The target is a SnoaL-like domain-containing protein from Flavobacteriales.

Target sequence: MNLPVIILELLKAQADFDSKAYSECFSDTALVYDENEIHKGPDEIMKWNEKTNKMYQTQLEVLEFATSNTTNILTTKGTGTFEGSPIVLKYHFELKDGKINSLKITA

Starting nanobody, numbered sequentially along the chain: QVQLVESGGGLVQSGDSLRLSCTASGRIKRFLIMGWYRQAPGKRRELVADINFLGNTNYADSVKGRFTISRDNTKDTVYLQMNSLKPEDTAVYYCNALYGSSGEQYWGKGTQVTVSS

Modelled complex:
Amino acid sequence: MNLPVIILELLKAQADFDSKAYSECFSDTALVYDENEIHKGPDEIMKWNEKTNKMYQTQLEVLEFATSNTTNILTTKGTGTFEGSPIVLKYHFELKDGKINSLKITA
Amino acid sequence: QVQLVESGGGLVQSGDSLRLSCTASGRIKRFLIMGWYRQAPGKRRELVADINFLGNTNYADSVKGRFTISRDNTKDTVYLQMNSLKPEDTAVYYCNALYGSSGEQYWGKGTQVTVSS
């Protein structure tokens, strides 16, 4: 399983709960779609990740990585303090110029 | 400042085993990818094996089934178990570590492995 380096860096940032490093993986115009909310750009993404890290302390185990046309889908098992843990989460990435341009998280 | 320190090289006979280790010291921790490259006289440096912080590995075709890479993230140490060594494995082996997506790479000074027939 060969992950793009930027996705590997995102996973390291999440494992460290390092929201600054997490946000730096995204392009200036990136969008994150999570729980029917949209977070626009690195500053909002950082604040969202910081809040969810504090709330849930989510750890991710990579189960599968697949590519289809322009979409990269990372399937994970997320473990945290949220109700229903552990849960399978799918990370749908669009990558541009070595950065994440779009991320959608689905259950 | 990051230093990569290799150990475990030496002179061995064909069919023998060696284990290389490489430890990163300094302020930078938890590298994304650590690995080994080798360079024989008159040849270009080539990837032997690498391993990311999740444990996923890559091997050169020439070493698959004979070499095993492993890593201890708590010690920032990478190991290369080299079994069934052949004279063509003779080279200087260099430790390599990649810190971030911006391409920050660090190299060790290398350790000599010589396999005699």

All structures and binding effects here are computed rather than measured, and they may be mistaken.

Is binding impaired by changing the binder's Ser101 to Lys, in CDR3? Yes, it is predicted to be impaired. Serine rests against the target's Ile6 and hydrogen-bonds to Glu9 through both backbone and side chain. Lysine gives all of this up and only grazes the target's Glu24, probably because it is too long for the spot. The starting design remains the running best.

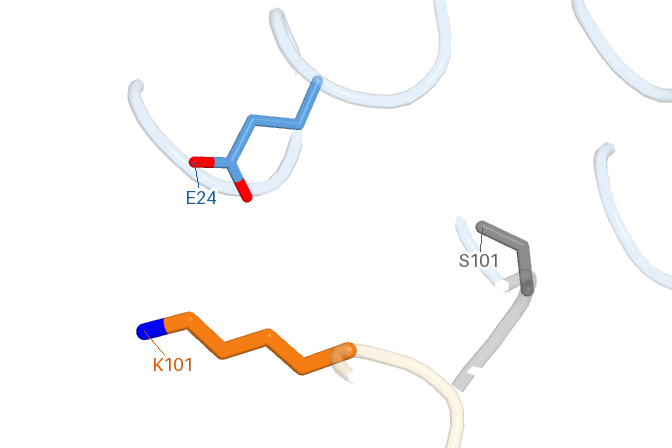
Ser101 to Lys near the target's Glu24, with the old binder laid onto the new pose, the old side chain gray, the new one orange and target residues blue. In every panel, a dashed line is a polar contact in that particular model; a bond that most other predictions lack is treated as absent in the text.

Which direction does affinity move with the binder's Asn52 to Asp, in CDR2? Nowhere much, by prediction. The two side chains are similar in shape and both lie against the target's Leu8, so the added charge seems to matter little. The replacement is not kept.

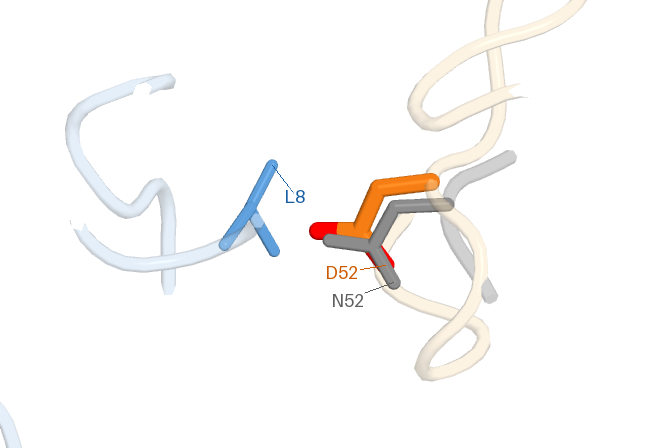
Asn52 to Asp beside the target's Leu8.

Do the binder replacements Leu32 to Tyr in CDR1, Asn52 to Tyr and Gly100 to Arg in CDR3 leave affinity intact? No, predicted affinity drops sharply. Leu32 had packed against the target's Glu9 and Lys12, Asn52 against Leu8, and Gly100 had skimmed Glu9. Three larger side chains may crowd this helix, but the variant has no reliable pose in which to check.

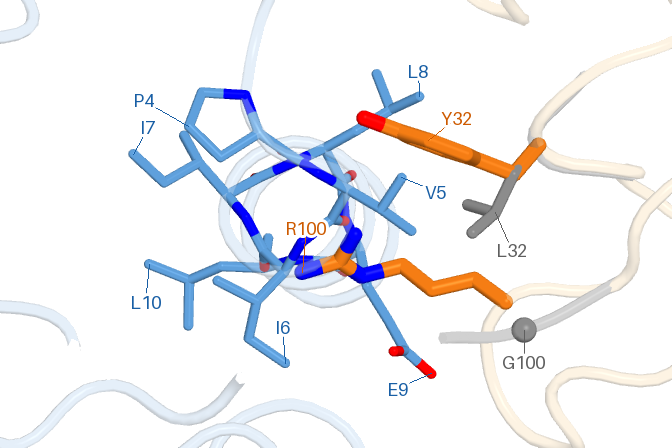
Leu32 to Tyr and Gly100 to Arg, laid onto the earlier pose beside target residues Pro4 to Leu10.

Is the effect of the binder's Leu32 to Gln, Asn52 to Ser and CDR3 Tyr99 to Phe enhancing, neutral or detrimental? Strongly detrimental, the prediction says. The binder can no longer be placed with confidence. Tyr99 had only brushed the target's Lys12, so a polar group at position 32 or a shorter side chain against Leu8 is a likelier cause, though neither is tested alone.

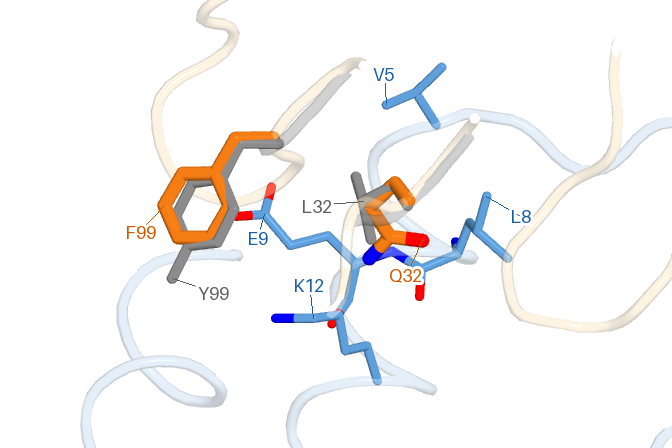
Leu32 to Gln and Tyr99 to Phe, laid onto the earlier pose by the target's Val5, Leu8, Glu9 and Lys12.

Would the binder's Leu32 to Thr, CDR2 Phe53 to Leu and Ser101 to Phe be a step backward? Yes, modelled binding worsens greatly. Phe53 had covered the target's Leu8, Leu11 and Lys12. The variant shrinks both it and Leu32 while putting a ring where serine bonded to Glu9. No dependable pose emerges to separate these effects.

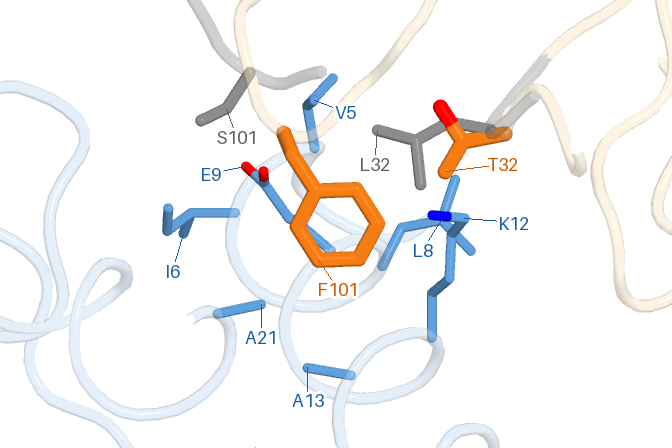
Ser101 to Phe and Leu32 to Thr, laid onto the earlier pose near the target's Val5, Ile6, Glu9 and Lys12.

Is binding impaired by the binder's Phe53 to Trp, CDR2 Asn56 to Phe and Ser101 to Ala? Not at all; it is predicted to be enhanced. Tryptophan keeps the contacts with the target's Leu8, Leu11 and Lys12 and adds a hydrogen bond to the Leu8 backbone, which a phenyl ring cannot donate. Asn56 had hardly reached the target's Met1, whereas phenylalanine packs against Met1 and Val62. Alanine loses the side-chain bond to Glu9 but keeps the backbone one, and touches Val5 as well as Ile6.

Fuller coverage of nonpolar surface plausibly explains the gain, though the credit cannot be divided. All three replacements enter the running best.

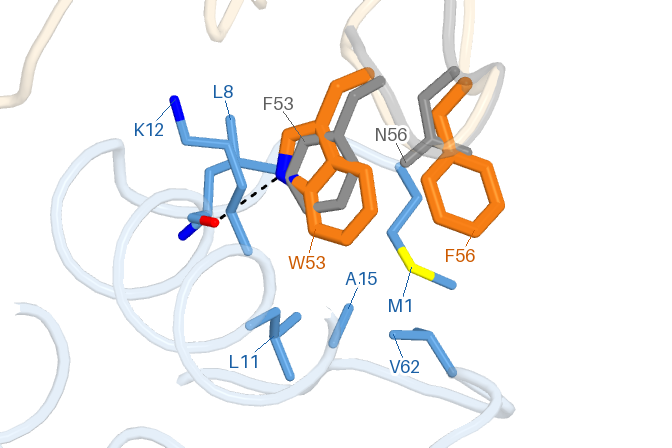
Phe53 to Trp and Asn56 to Phe with the target's Met1, Leu8, Leu11, Lys12, Ala15 and Val62.

Which way does affinity move with the binder's Ala101 to Asp? Steeply downward, as computed. The backbone hydrogen bond to the target's Glu9 survives, but the packing on Val5 and Ile6 goes, and a negative charge now sits close to that of Glu9. Repulsion and lost nonpolar contact probably act together.

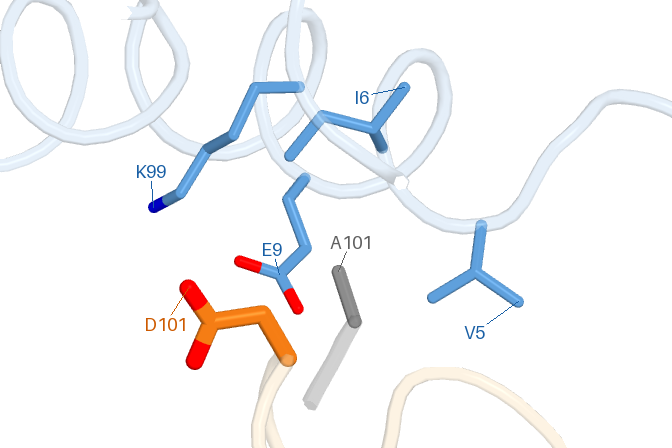
Ala101 to Asp among the target's Val5, Ile6, Glu9 and Lys99.

Does affinity survive the binder's CDR2 Leu54 to Trp, Phe56 to Val and Gly100 to Ala? No, it is expected to fall a long way. Leu54 had lightly touched the target's Leu3, Leu8, Leu11 and Val62, and Gly100 had grazed Val5 and Glu9. Tryptophan may not fit, and valine may be too short to reach Met1 and Val62 as Phe56 did. Without a trustworthy pose, both ideas remain guesses.

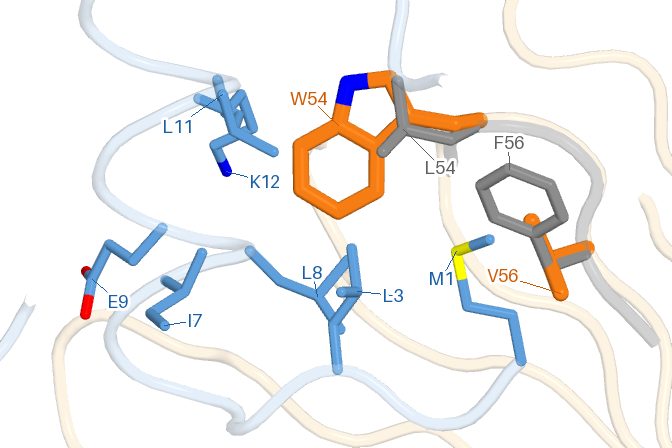
Leu54 to Trp and Phe56 to Val, laid onto the earlier pose near the target's Met1, Leu3, Leu8 and Leu11.

How should we classify the binder's Leu32 to Pro, Leu54 to Met and Gly100 to Ala? As heavily detrimental to predicted affinity. The model finds no convincing placement. Proline could distort CDR1 and remove leucine's packing on the target's Glu9 and Lys12. Yet Gly100 to Ala and a change at position 54 also appeared in the previous variant, so those remain suspects.

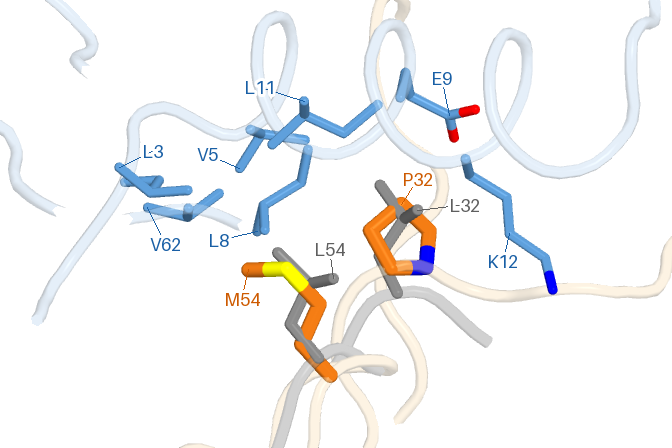
Leu32 to Pro and Leu54 to Met with the target's Leu3, Leu8, Glu9, Lys12 and Val62.

Would the binder's Leu98 to Tyr, in CDR3, be a step backward? Yes, predicted binding worsens. Tyrosine meets the target's Val5 just as leucine did, but the binder's Ala101 loses its hold on Val5 and Ile6. The larger ring seems to displace another part of its own loop.

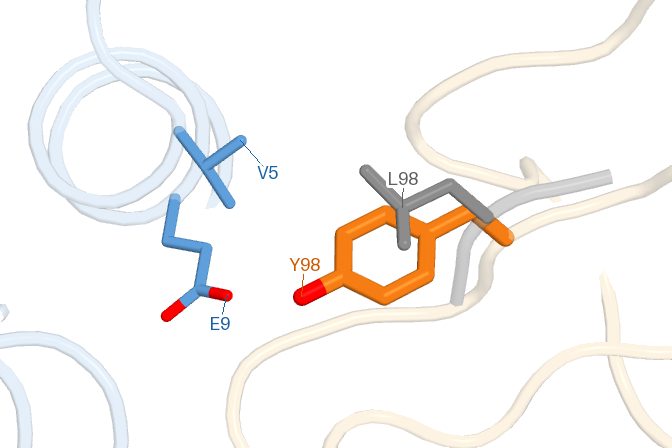
Leu98 to Tyr beside the target's Val5 and Glu9.

Is binding impaired by the binder's Leu32 to Val, CDR1 Ile33 to Gly and Asn52 to Tyr? Yes, severely so in the model. Ile33 and Asn52 had both pressed on the target's Leu8, with Leu32 alongside on Glu9 and Lys12. Removing one side chain, shortening another and enlarging the third probably spoils that fit, although the pose is too uncertain to show how.

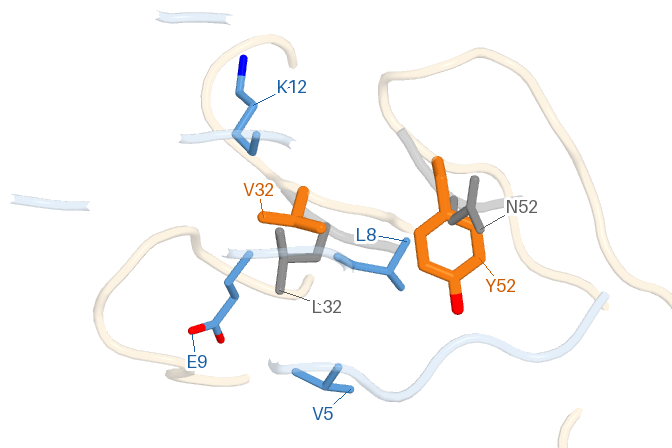
Leu32 to Val and Asn52 to Tyr with the target's Val5, Leu8, Glu9 and Lys12.

Where does affinity go with the binder's Gly100 to Asn? Upward, according to the prediction. Asparagine merely skims the target's Val5 and Glu9, as glycine did, so the contacts do not explain the improvement. It joins the running best.

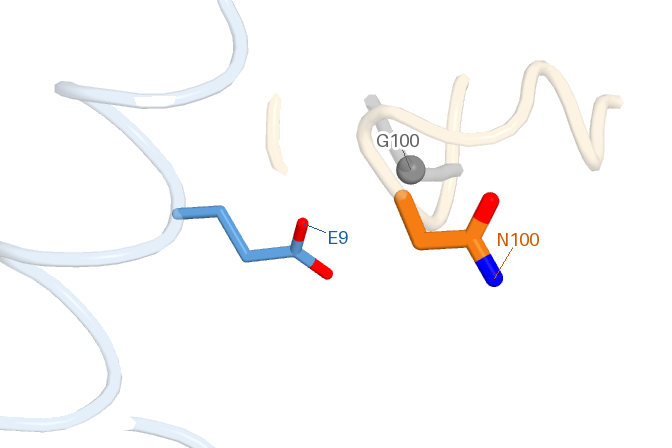
Gly100 to Asn near the target's Glu9.

Do the binder's Lys29 to Ser and Arg30 to Met in CDR1, with Ser102 to Arg in CDR3, leave affinity unchanged? No, computed affinity actually increases. Arg30 had packed on the target's Lys12, bonded to it through the backbone and formed a salt bridge with Asp16, whereas methionine only brushes Lys12. But positions 29 and 102, previously without steady contacts, now engage. Ser29 makes a backbone hydrogen bond to Lys12, and Arg102 forms a salt bridge with Glu9.

Moving positive charge away from the target's lysine and toward its glutamate may be what helps. The three are carried forward together in the running best.

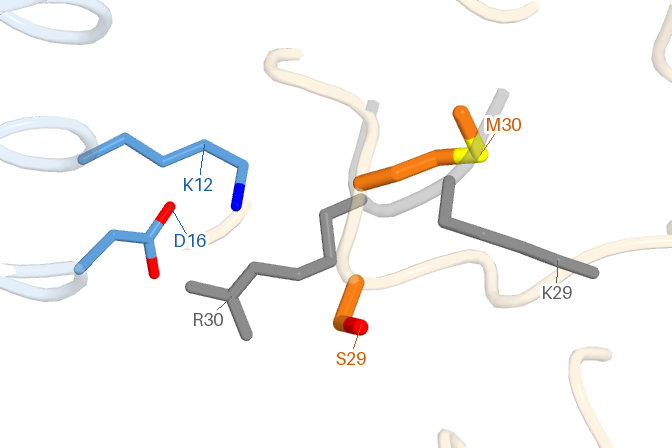
Arg30 to Met and Lys29 to Ser by the target's Lys12 and Asp16.

Is the binder's Leu32 to His enhancing, neutral or detrimental? Detrimental, by a wide predicted margin. Leucine lay across the target's Glu9 and Lys12, while histidine leaves Lys12 for Val5, Leu8 and Glu9. The binder's Arg102 also ends up near the target's Lys99, another positive charge. This lone replacement suggests that leucine's particular shape matters, which fits the losses in every earlier variant that changed it.

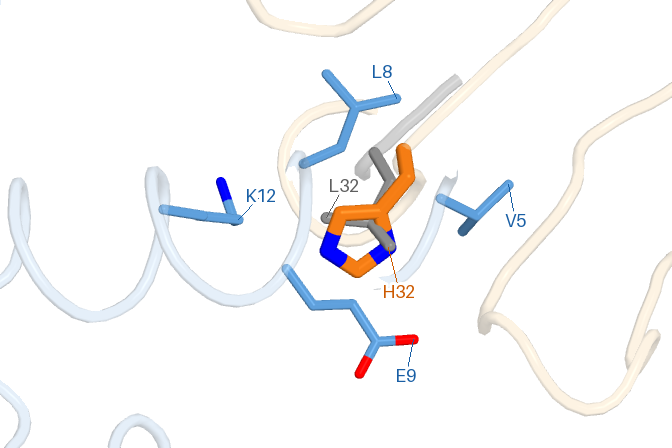
Leu32 to His with the target's Val5, Leu8, Glu9 and Lys12.

Would the binder's Asn100 to Lys be a step backward? No, more like standing still in modelled binding. Asparagine only grazed the target's Glu9, while lysine packs on it and forms a salt bridge with Glu24. Meanwhile the binder's Arg102 loses its bridge to Glu9 and settles against the target's like-charged Lys99. Gain and loss appear to cancel, and Asn100 stays.

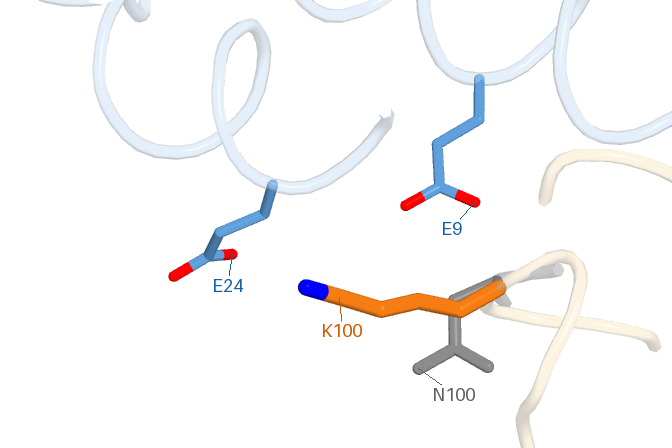
Asn100 to Lys with the target's Glu9 and Glu24.

Is binding impaired by the binder's Ser29 to Lys, Trp53 to Leu and Ala101 to Ser? Yes, it is expected to weaken. Leucine keeps only the target's Lys12, giving up tryptophan's packing on Leu11 and Ala15 and its bond to the Leu8 backbone. The backbone bond to Lys12 passes from the binder's position 29 to Met30, and Ser101 trades contact with Val5 for a side-chain bond to Glu9. The binder's Phe56 also leaves Val62, and Arg102 loses its salt bridge. Thinner packing is a plausible cause, but no replacement is isolated.

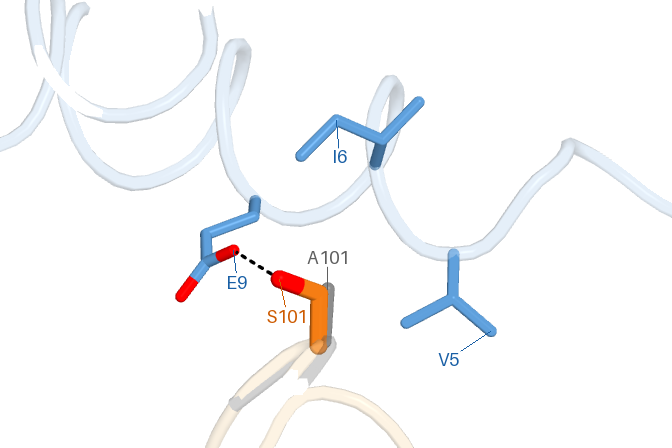
Ala101 to Ser beside the target's Val5, Ile6 and Glu9.

Which direction does affinity take with the binder's CDR2 Asn58 to Thr, Asn100 to Arg and Ala101 to Tyr? Far downward, by prediction. Position 58 touches the target's Asn2 faintly either way, and Arg100 only skims Glu9 and Glu24. Tyr101 keeps alanine's contacts and adds the target's Gly98, but the binder's Arg102 loses its bridge to Glu9. Crowding in CDR3 is possible, though the contacts hardly account for so large a drop.

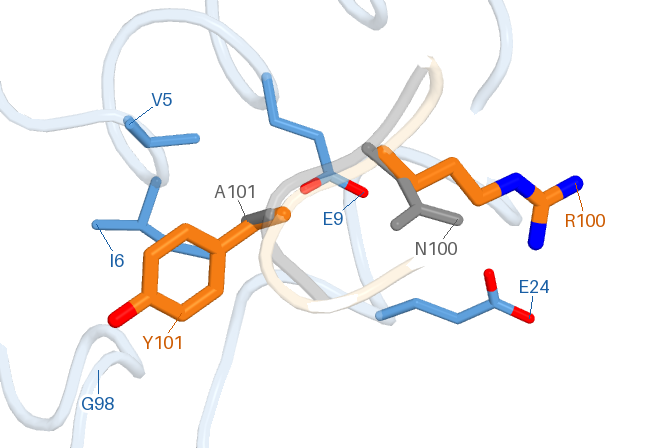
Ala101 to Tyr and Asn100 to Arg with the target's Val5, Ile6, Glu9, Glu24 and Gly98.

The best design overall carries Lys29 to Ser, Arg30 to Met, Phe53 to Trp, Asn56 to Phe, Gly100 to Asn, Ser101 to Ala and Ser102 to Arg. It is predicted to bind far better than the start, with a confidently modelled interface.

Final sequence: QVQLVESGGGLVQSGDSLRLSCTASGRISMFLIMGWYRQAPGKRRELVADINWLGFTNYADSVKGRFTISRDNTKDTVYLQMNSLKPEDTAVYYCNALYNARGEQYWGKGTQVTVSS

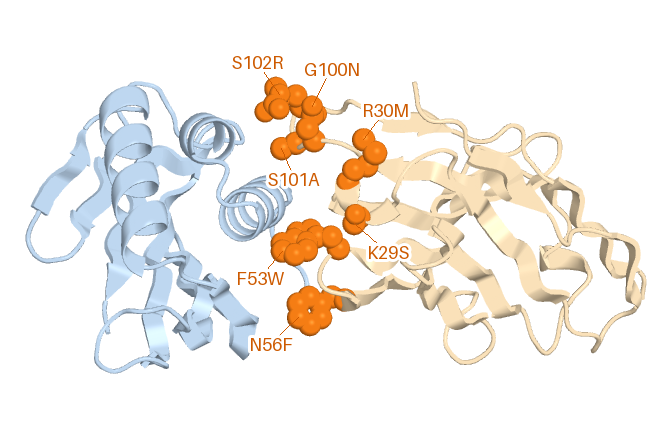
The final complex, with the target pale blue, the binder pale orange and side chains that differ from the start as orange spheres.

What, then, does this target want? The predictions favor close nonpolar packing along its helix from Val5 to Ala15. On the binder, that means Leu32 across Glu9 and Lys12, Ile33 and an asparagine-sized residue 52 against Leu8, and Leu98 on Val5. Large aromatics appear to suit CDR2, where Trp53 covers Leu11, Lys12 and Ala15 while bonding to the Leu8 backbone, and Phe56 reaches Met1 and Val62. Binder position 101 does best small and uncharged, with its backbone bonded to Glu9. Ser29 bonding to Lys12 and Arg102 pairing with Glu9 complete the interface, and asparagine or lysine serves at position 100.

The predictions argue against replacing the binder's Leu32, shrinking its aromatics at 53 and 56, enlarging Leu98, or putting charge or bulk at 101, above all an acid next to the target's Glu9.